The starting design is a 90-residue helical minibinder, modelled lying across the strands and connecting loops of its target, a DUF6265 family protein from Sphingopyxis. All the structures and binding effects described here are computational predictions, and none was measured in a lab.

Target sequence: MRRAITLFTLALGVFGSAIPTQAASLTDLGFLAGNWTSNRSGFVIEENWSDAQAGVLVGMSRGVQSDMVRFLRFAIVEQSGDTVVMRFKRYRSDYSSWEKDGPSVMRLTKAESGLAVFEATDRASDVQRITYRVQPDGTIDVTADRTDEKGPYLVEFTLSRSR

Starting binder: GVDEVLSIAKQLKDGKITLEEYGQKMQAESDKDPLDLLSGRYPKAYSDKALEIIDKLYKAQFNLENGKITAEEAKKILAELGKQADELMQ

Here is the predicted structure of the unmutated complex.
């Protein structure tokens, strides 16, 4: 929207809506808490998410294939005023990090009951969006919008509670 | 991704690389983000079959590295999996 108001919030070629429909809150992520697994043809993903304490929620993801750890991911989700920011690092099987210069950074841009959407703050990021969506059966569908030199692609998997 | 791993298996089956070169190339692929194996660039049926072959490729590599099978046994297993990879990629 172009606006011509002296008292304003506005502008010009800036992409995105002018105002979020509601302030982002860490409390909207409560559905993630717990222990989760996904298994697709022997590629196992485990995710463990804490409850929020002191404005911080932590998550860990581990990929296992053929009894070998293929990756680890550690995520910190932090409330900062009206925004929620996820920072994560991904580690190879030898524990070296894919992220060279600090964590990947994403903002919580949409949250509803059983829905959370994180979007990258850096257009050069290989992970542009992560969507968590609770299904009627209590599973969580995870969609990651990723990009590489061949262009955009999706990664999808479904998390079921481990217990 | 899945095509890169399947291609390495095909190269070994075709005699284009040695078992040592196969191990090096597979290690390099395993150092990439393995979530790319779940890529939606491919039909799900293709991806699921590819994941089954790739799981067996990694299992054979693990068994070879841990002395559960010999290099000769590994070559036979990997040649069969390379044939399956070739057929899937057709």
């Amino acid at each position: 929207m172009r606006r011509a108001i002296t008292l304003f919030t506005l502008a010009l070629g800036v992409f995105g809506s002018a105002i979020p429909t509601q302030a982002a809150s860490l409390t909207d992520l409560g559905f993630l808490a717990g222990n989760w697994t996904s298994n697709r043809s022997g590629f196992v993903i485990e995710e463990n998410w804490s409850d929020a304490q002191a404005g911080v929620l932590v998550g860990m993801s581990r990929g296992v294939q053929s009894d070998m750890v293929r990756f680890l991911r550690f995520a910190i989700v932090e409330q900062s005023g009206d925004t929620v920011v996820m920072r994560f690092k991904r580690y190879r099987s030898d524990y070296s990090s894919w992220e060279k210069d600090g964590p990947s950074v994403m903002r919580l841009t949409k949250a509803e009951s059983g829905l959370a959407v994180f979007e990258a703050t850096d257009r050069a990021s290989d992970v542009q969006r992560i969507t968590y969506r609770v299904q009627p059966d209590g599973t969580i569908d995870v969609t990651a919008d990723r990009t590489d030199e061949k262009g955009p692609y999706l990664v999808e998997f479904t998390l079921s509670r481990s217990r | 991704g899945v095509d890169e791993v399947l291609s390495i298996a095909k190269q070994l089956k075709d005699g284009k690389i040695t078992l040592e070169e196969y191990g090096q190339k597979m290690q390099a692929e395993s150092d990439k983000d393995p979530l790319d194996l779940l890529s939606g660039r491919y039909p799900k049926a293709y991806s699921d079959k590819a994941l089954e072959i790739i799981d067996k490729l990694y299992k054979a590599q693990f068994n070879l590295e841990n002395g559960k099978i010999t290099a000769e046994e590994a070559k036979k297993i990997l040649a069969e999996l390379g044939k399956q990879a070739d057929e899937l990629m057709q």

The binder's third helix sits at the heart of the interface, where its Pro34, Leu35 and Leu38 cover a largely hydrophobic target patch that includes Phe43, Phe71, Trp98, Val155 and Phe157. Charge pairs surround them. Binder Asp33 forms salt bridges with target Arg90 and Arg146, binder Asp36 also pairs with Arg146, and binder Arg41 meets target Asp148.

The binder's fourth helix runs along a more polar stretch. Its Asp48 pairs with target Arg40, and its Leu51, Asp55, Tyr58 and Phe62 continue the contact past target Ser41, Gln65, Ser66 and Met68. Each trial mutates the best design so far, called the parent, and is judged against it.

Carrying L35W, the binder is predicted to bind worse than the parent. In the binder's third helix, Leu35 rests against target Phe71. Tryptophan keeps that contact and also reaches target Arg146 and Val155, but its neighbours lose out: binder Pro34 leaves target Trp98, binder Leu38 leaves target Phe157, and binder Asp36 drops its hydrogen bond to target Tyr153. The large ring probably finds room by nudging the helix out of place. Leucine stays.

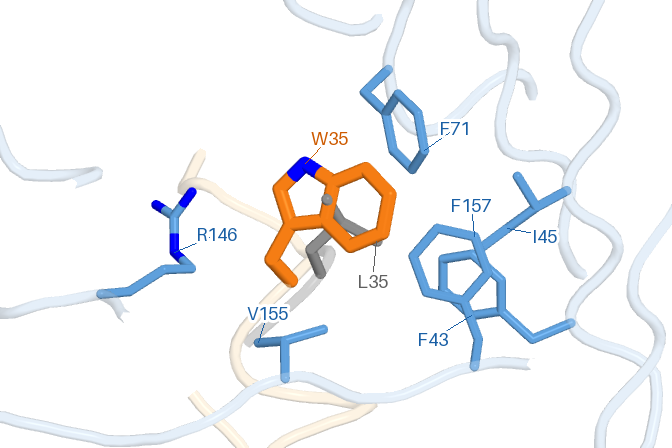
L35W beside target Phe71, Arg146 and Val155, with the old side chain in gray, the new one in orange and target residues in blue. In every panel, a dashed line is a polar contact in that particular model; some don't hold up in repeat predictions, and the text doesn't count them.

The variant with K32F and D48E may well bind far less tightly than the parent, according to the prediction. Binder Lys32, in the loop before the third helix, only grazes target Trp98, while binder Asp48 holds the salt bridge to target Arg40. Glutamate keeps the negative charge but carries it farther from the backbone, which could spoil the pairing. However, the mutant cannot be placed reliably on the target, and either change could be responsible. Both are dropped.

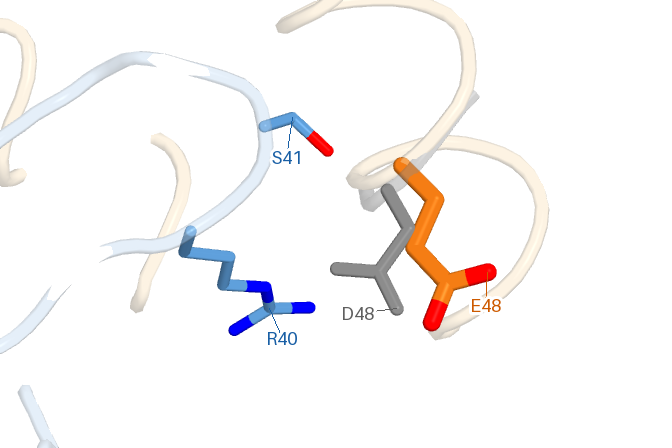
D48E with target Arg40 and Ser41.

Next come L35M and D36I, and the result is a looser predicted binder than the parent. Flexible methionine spreads from target Phe71 onto Ile45, Arg146, Val155 and Phe157. Next door in the third helix, isoleucine still leans on target Tyr153, but it cannot supply aspartate's hydrogen bond to that residue or its salt bridge to target Arg146. Binder Pro34 also loses target Trp98. The added hydrophobic contact may not repay the lost polar bonds, although the trial cannot separate the two mutations. Neither is kept.

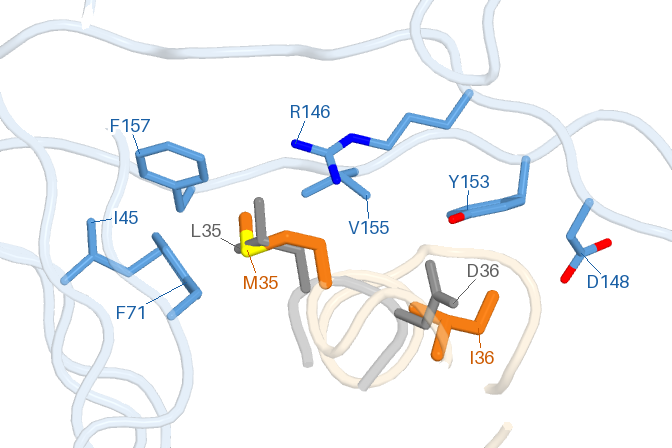
L35M and D36I among target Ile45, Phe71, Arg146, Tyr153, Val155 and Phe157.

With D48W, the binder is expected to bind worse than the parent. This mutation puts a bulky, neutral ring on the fourth helix where a carboxylate used to face target Arg40. The modelled complex is too uncertain to show where the ring goes, but tryptophan cannot form a salt bridge, and that loss is a plausible cause. The parent keeps Asp48.

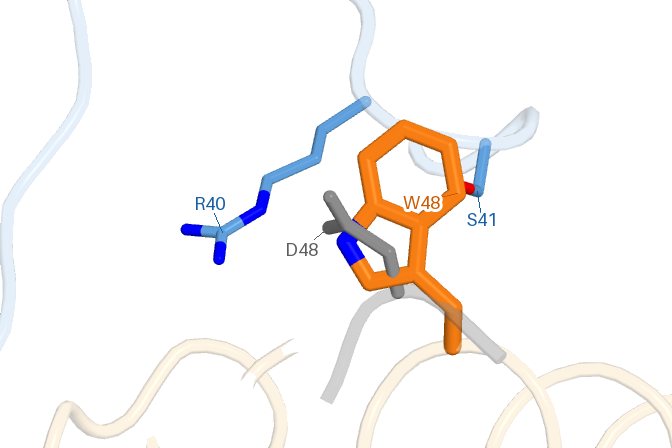
D48W with target Arg40 and Ser41.

Taken as a pair, P34A and L51R are predicted to bind the target less tightly than the parent's residues do. Binder Pro34 nestles among target Phe43, Arg70, Phe71 and Trp98, and binder Leu51 lies against target Arg40 and Ser41. Alanine would offer the aromatic rings less surface, and arginine would bring a positive charge close to target Arg40. Both explanations are chemical guesses, since no dependable arrangement emerges for this mutant. The pair is discarded.

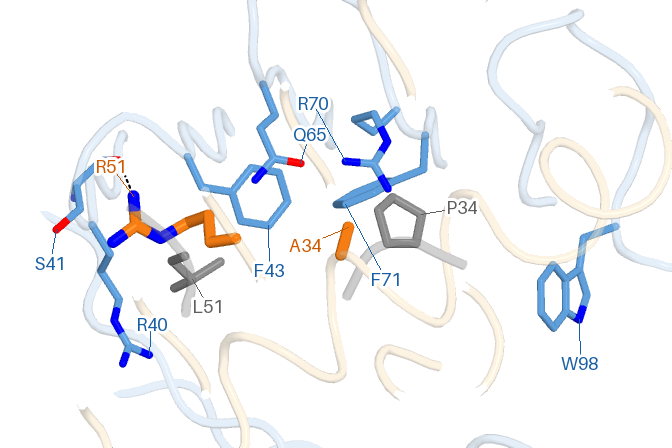
P34A and L51R with target Arg40, Ser41, Phe43, Arg70, Phe71 and Trp98.

The next trial evaluates L51W with F62Y, and the computed result is a looser binder than the parent. Locally, the fourth helix gains. Binder Trp51 hydrogen bonds to the backbone of target Arg40 and Ser41 and extends to target Phe43 and Gln65, while binder Tyr62 sits on target Met68 just as phenylalanine did. Yet the third helix loses the same contacts with target Trp98, Tyr153 and Phe157 that it lost with L35W. This suggests that extra bulk on one helix can unseat another, and neither mutation goes forward.

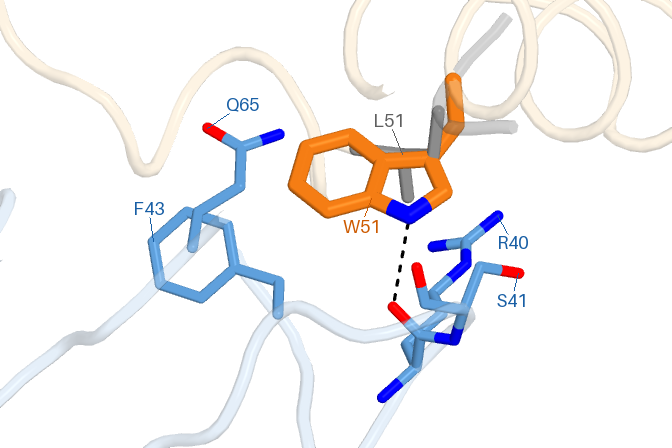
L51W with target Arg40, Ser41, Phe43 and Gln65.

Carrying K32S and D48P, the binder is predicted to bind far worse than the parent. Serine replaces a loop lysine that hardly reaches target Trp98. Proline removes the charge that pairs with target Arg40 and, having no backbone amide hydrogen, may also distort the fourth helix. That makes proline the likelier culprit, but the mutations come together and the new contacts cannot be modelled with confidence. The parent is unchanged.

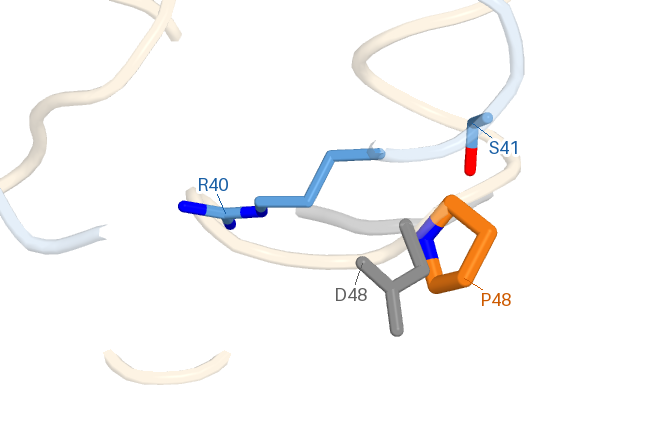
D48P with target Arg40 and Ser41.

Taken alone, L51M is expected to make the binder hold the target less tightly than the parent does. Leucine touches both Arg40 and Ser41 on the target, whereas methionine touches only Ser41. The side chains are similar in size and both hydrophobic, so shape may be what matters, with branched leucine fitting this surface better than a slender, flexible chain. Binder Leu51 remains.

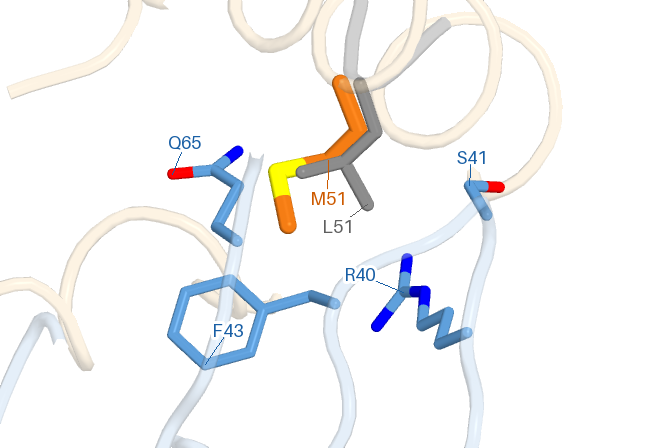
L51M with target Arg40, Ser41, Phe43 and Gln65.

Now S7A and S30F are evaluated, and the result is a tighter predicted binder than the parent. Ser30, in the binder's second helix, has no lasting contact with the target. Phenylalanine there settles against target Met68 and Arg70, and its backbone hydrogen bonds to that arginine. An aromatic ring suits such a site, since methionine and the long side chain of arginine both offer surfaces to lie on.

Binder position 7, in the first helix, makes no consistent target contact as either serine or alanine. The contacts therefore point to Phe30, though alanine favors helices and could contribute indirectly. Both mutations are carried into the new parent.

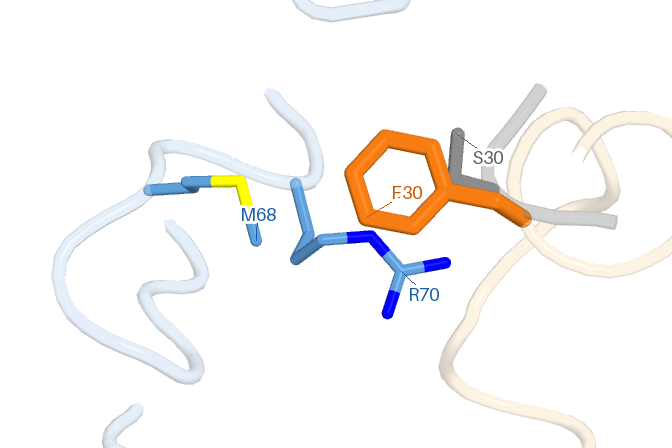
S30F with target Met68 and Arg70.

With R41K and D48P, the binder is computed to bind far worse than this new parent. Binder Arg41, in the loop after the third helix, pairs with target Asp148, lies against target Lys150 and Tyr153, and hydrogen bonds to the backbone of target Gly151. Lysine retains the charge but lacks the flat guanidinium group suited to such a network. Proline again displaces binder Asp48, which in this parent engages both Arg40 and Ser41 of the target. Without a trustworthy structure or a separate test of R41K, the blame cannot be divided. Both are dropped.

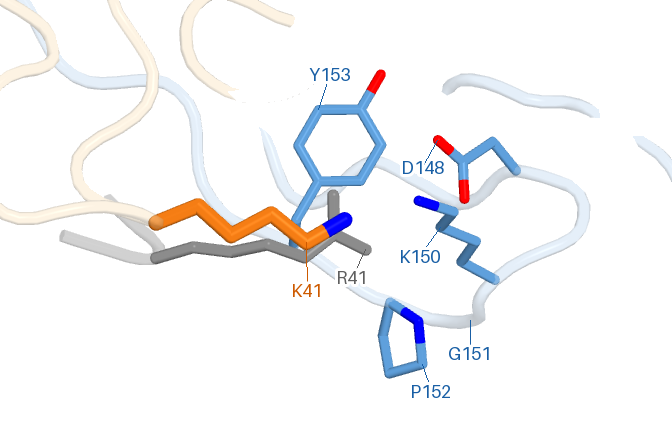
R41K with target Asp148, Lys150, Gly151 and Tyr153.

The variant combining F30A and K44Q may well bind far less tightly than the parent, going by the prediction. Alanine at binder position 30 gives up the ring's contact with target Met68 and only brushes Arg70, and the backbone hydrogen bond goes too. Position 44, on the binder's fourth helix, scarcely meets target Arg40 as either lysine or glutamine. Binder Tyr58 also loses target Gln65, which binder Asp55 picks up. The result fits an important role for Phe30 without ruling out a cost from K44Q, and neither mutation is kept.

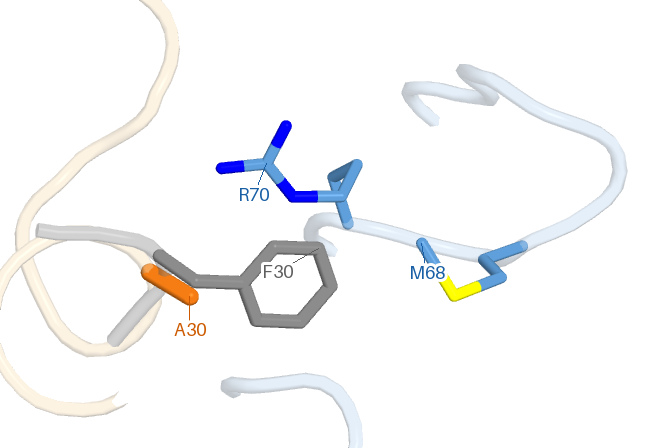
F30A with target Met68 and Arg70.

The mutation under test is now D48Y, and it yields a far looser predicted binder than the parent. Tyrosine rests against target Ser41 but loses aspartate's backbone hydrogen bond there, along with the salt bridge to target Arg40. The disturbance reaches the third helix, where some contacts are gained but binder Asp36 loses its salt bridge to target Arg146. Together with the glutamate, tryptophan and proline variants, this suggests that the site prefers a side chain that is both short and acidic. Binder Asp48 stays.

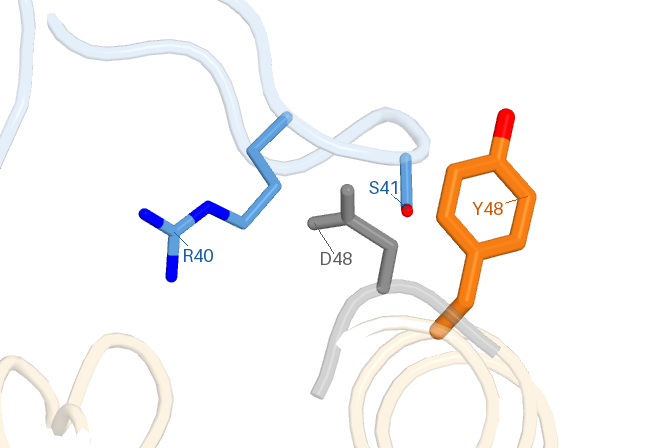
D48Y with target Arg40 and Ser41.

Carrying D55S, the binder is predicted to bind better than the parent. On the binder's fourth helix, Asp55 directs its hydrogen bonds at target Ser66. Serine keeps the backbone bond to Ser66 and gives up the others, instead tucking against target Gln65 and hydrogen bonding to it. Binder Tyr58 lets go of that glutamine, while binder Asp3 gains a salt bridge to target Lys150 and binder Asp31 gains a backbone hydrogen bond to target Trp98.

Aspartate has no salt bridge here to offset the cost of pulling its charge away from water, so a small, neutral hydroxyl may be the cheaper way to meet this polar patch. D55S joins the parent.

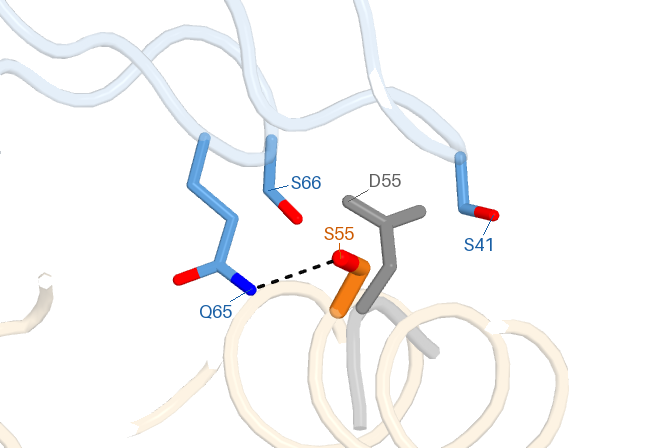
D55S with target Ser41, Gln65 and Ser66.

Taken alone, I54F gives a variant expected to bind far less tightly than the parent. Position 54, on the binder's fourth helix, only skims target Gln65 with either side chain, so the changes appear elsewhere. Binder Phe30 loses target Met68 and binder Ser55 loses its hydrogen bond to target Gln65, while binder Leu38 and Tyr58 gain packing. The ring may shift how the helices sit, but its own contacts do not explain so large a drop. Isoleucine is retained.

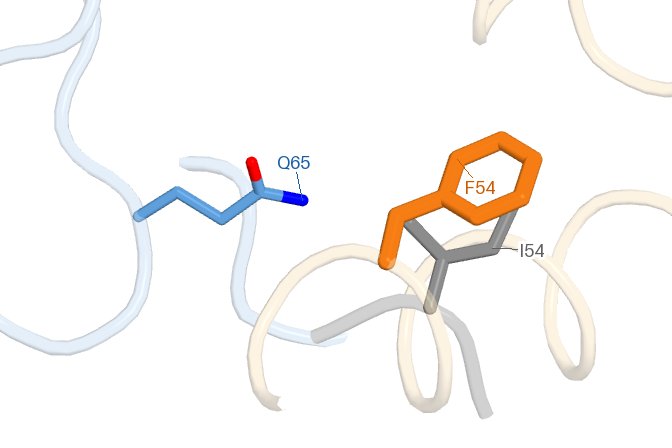
I54F with target Gln65.

When L35D is evaluated, the result is a looser predicted binder than the parent. In this parent, binder Leu35 lies against target Phe71, Arg146 and Val155. Aspartate gains a salt bridge to Arg146 but loses Phe71. Despite some new contacts elsewhere, binder Asp31 also loses its backbone bond to target Trp98, and binder Asp36 no longer rests on target Tyr153. Alongside the tryptophan and methionine variants, this suggests that leucine's size and branched hydrophobic shape matter more here than an added charge pair. The mutation is not kept.

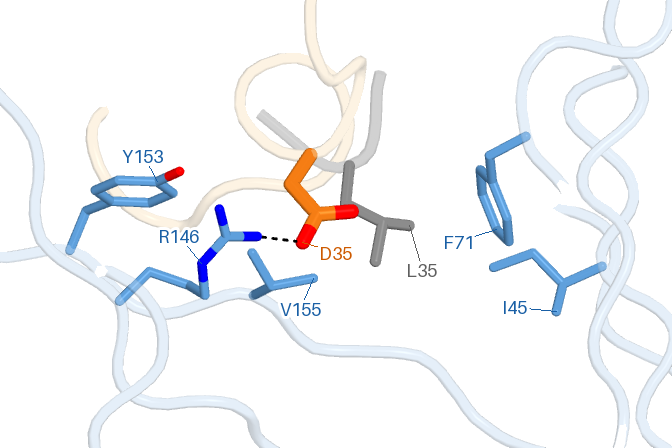
L35D with target Phe71, Arg146, Tyr153 and Val155.

The best design overall carries S7A, S30F and D55S. It is predicted to bind far better than the starting design, and its interface is modelled with confidence.

Final binder: GVDEVLAIAKQLKDGKITLEEYGQKMQAEFDKDPLDLLSGRYPKAYSDKALEIISKLYKAQFNLENGKITAEEAKKILAELGKQADELMQ

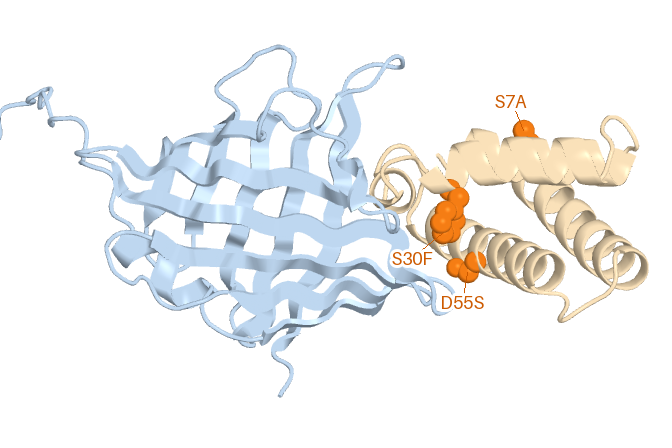
The final complex, with the target in pale blue, the binder in pale orange and the side chains changed by S7A, S30F and D55S as orange spheres.

Against this target, the predictions favor a compact hydrophobic centre, with binder Pro34, Leu35, Leu37 and Leu38 covering the target patch around Phe43, Phe71, Val155 and Phe157. Around it, the best design keeps matched charges: binder Asp33 facing target Arg90 and Arg146, binder Arg41 facing target Asp148, and binder Asp48 facing target Arg40. Of these, the short acid at position 48 has the strongest support, since every variant that replaces it is predicted to bind worse.

Elsewhere on the binder, the predictions favor an aromatic ring at position 30 against target Met68 and Arg70, a branched leucine at 51, and a small, neutral hydrogen-bonding side chain at 55 beside target Gln65 and Ser66. They disfavor large aromatics at binder positions 35, 48 and 54, and possibly 51, as well as an acid at 35. Several such mutations add contacts locally while disturbing others, so a new contact appears most useful when it leaves the rest of the interface seated.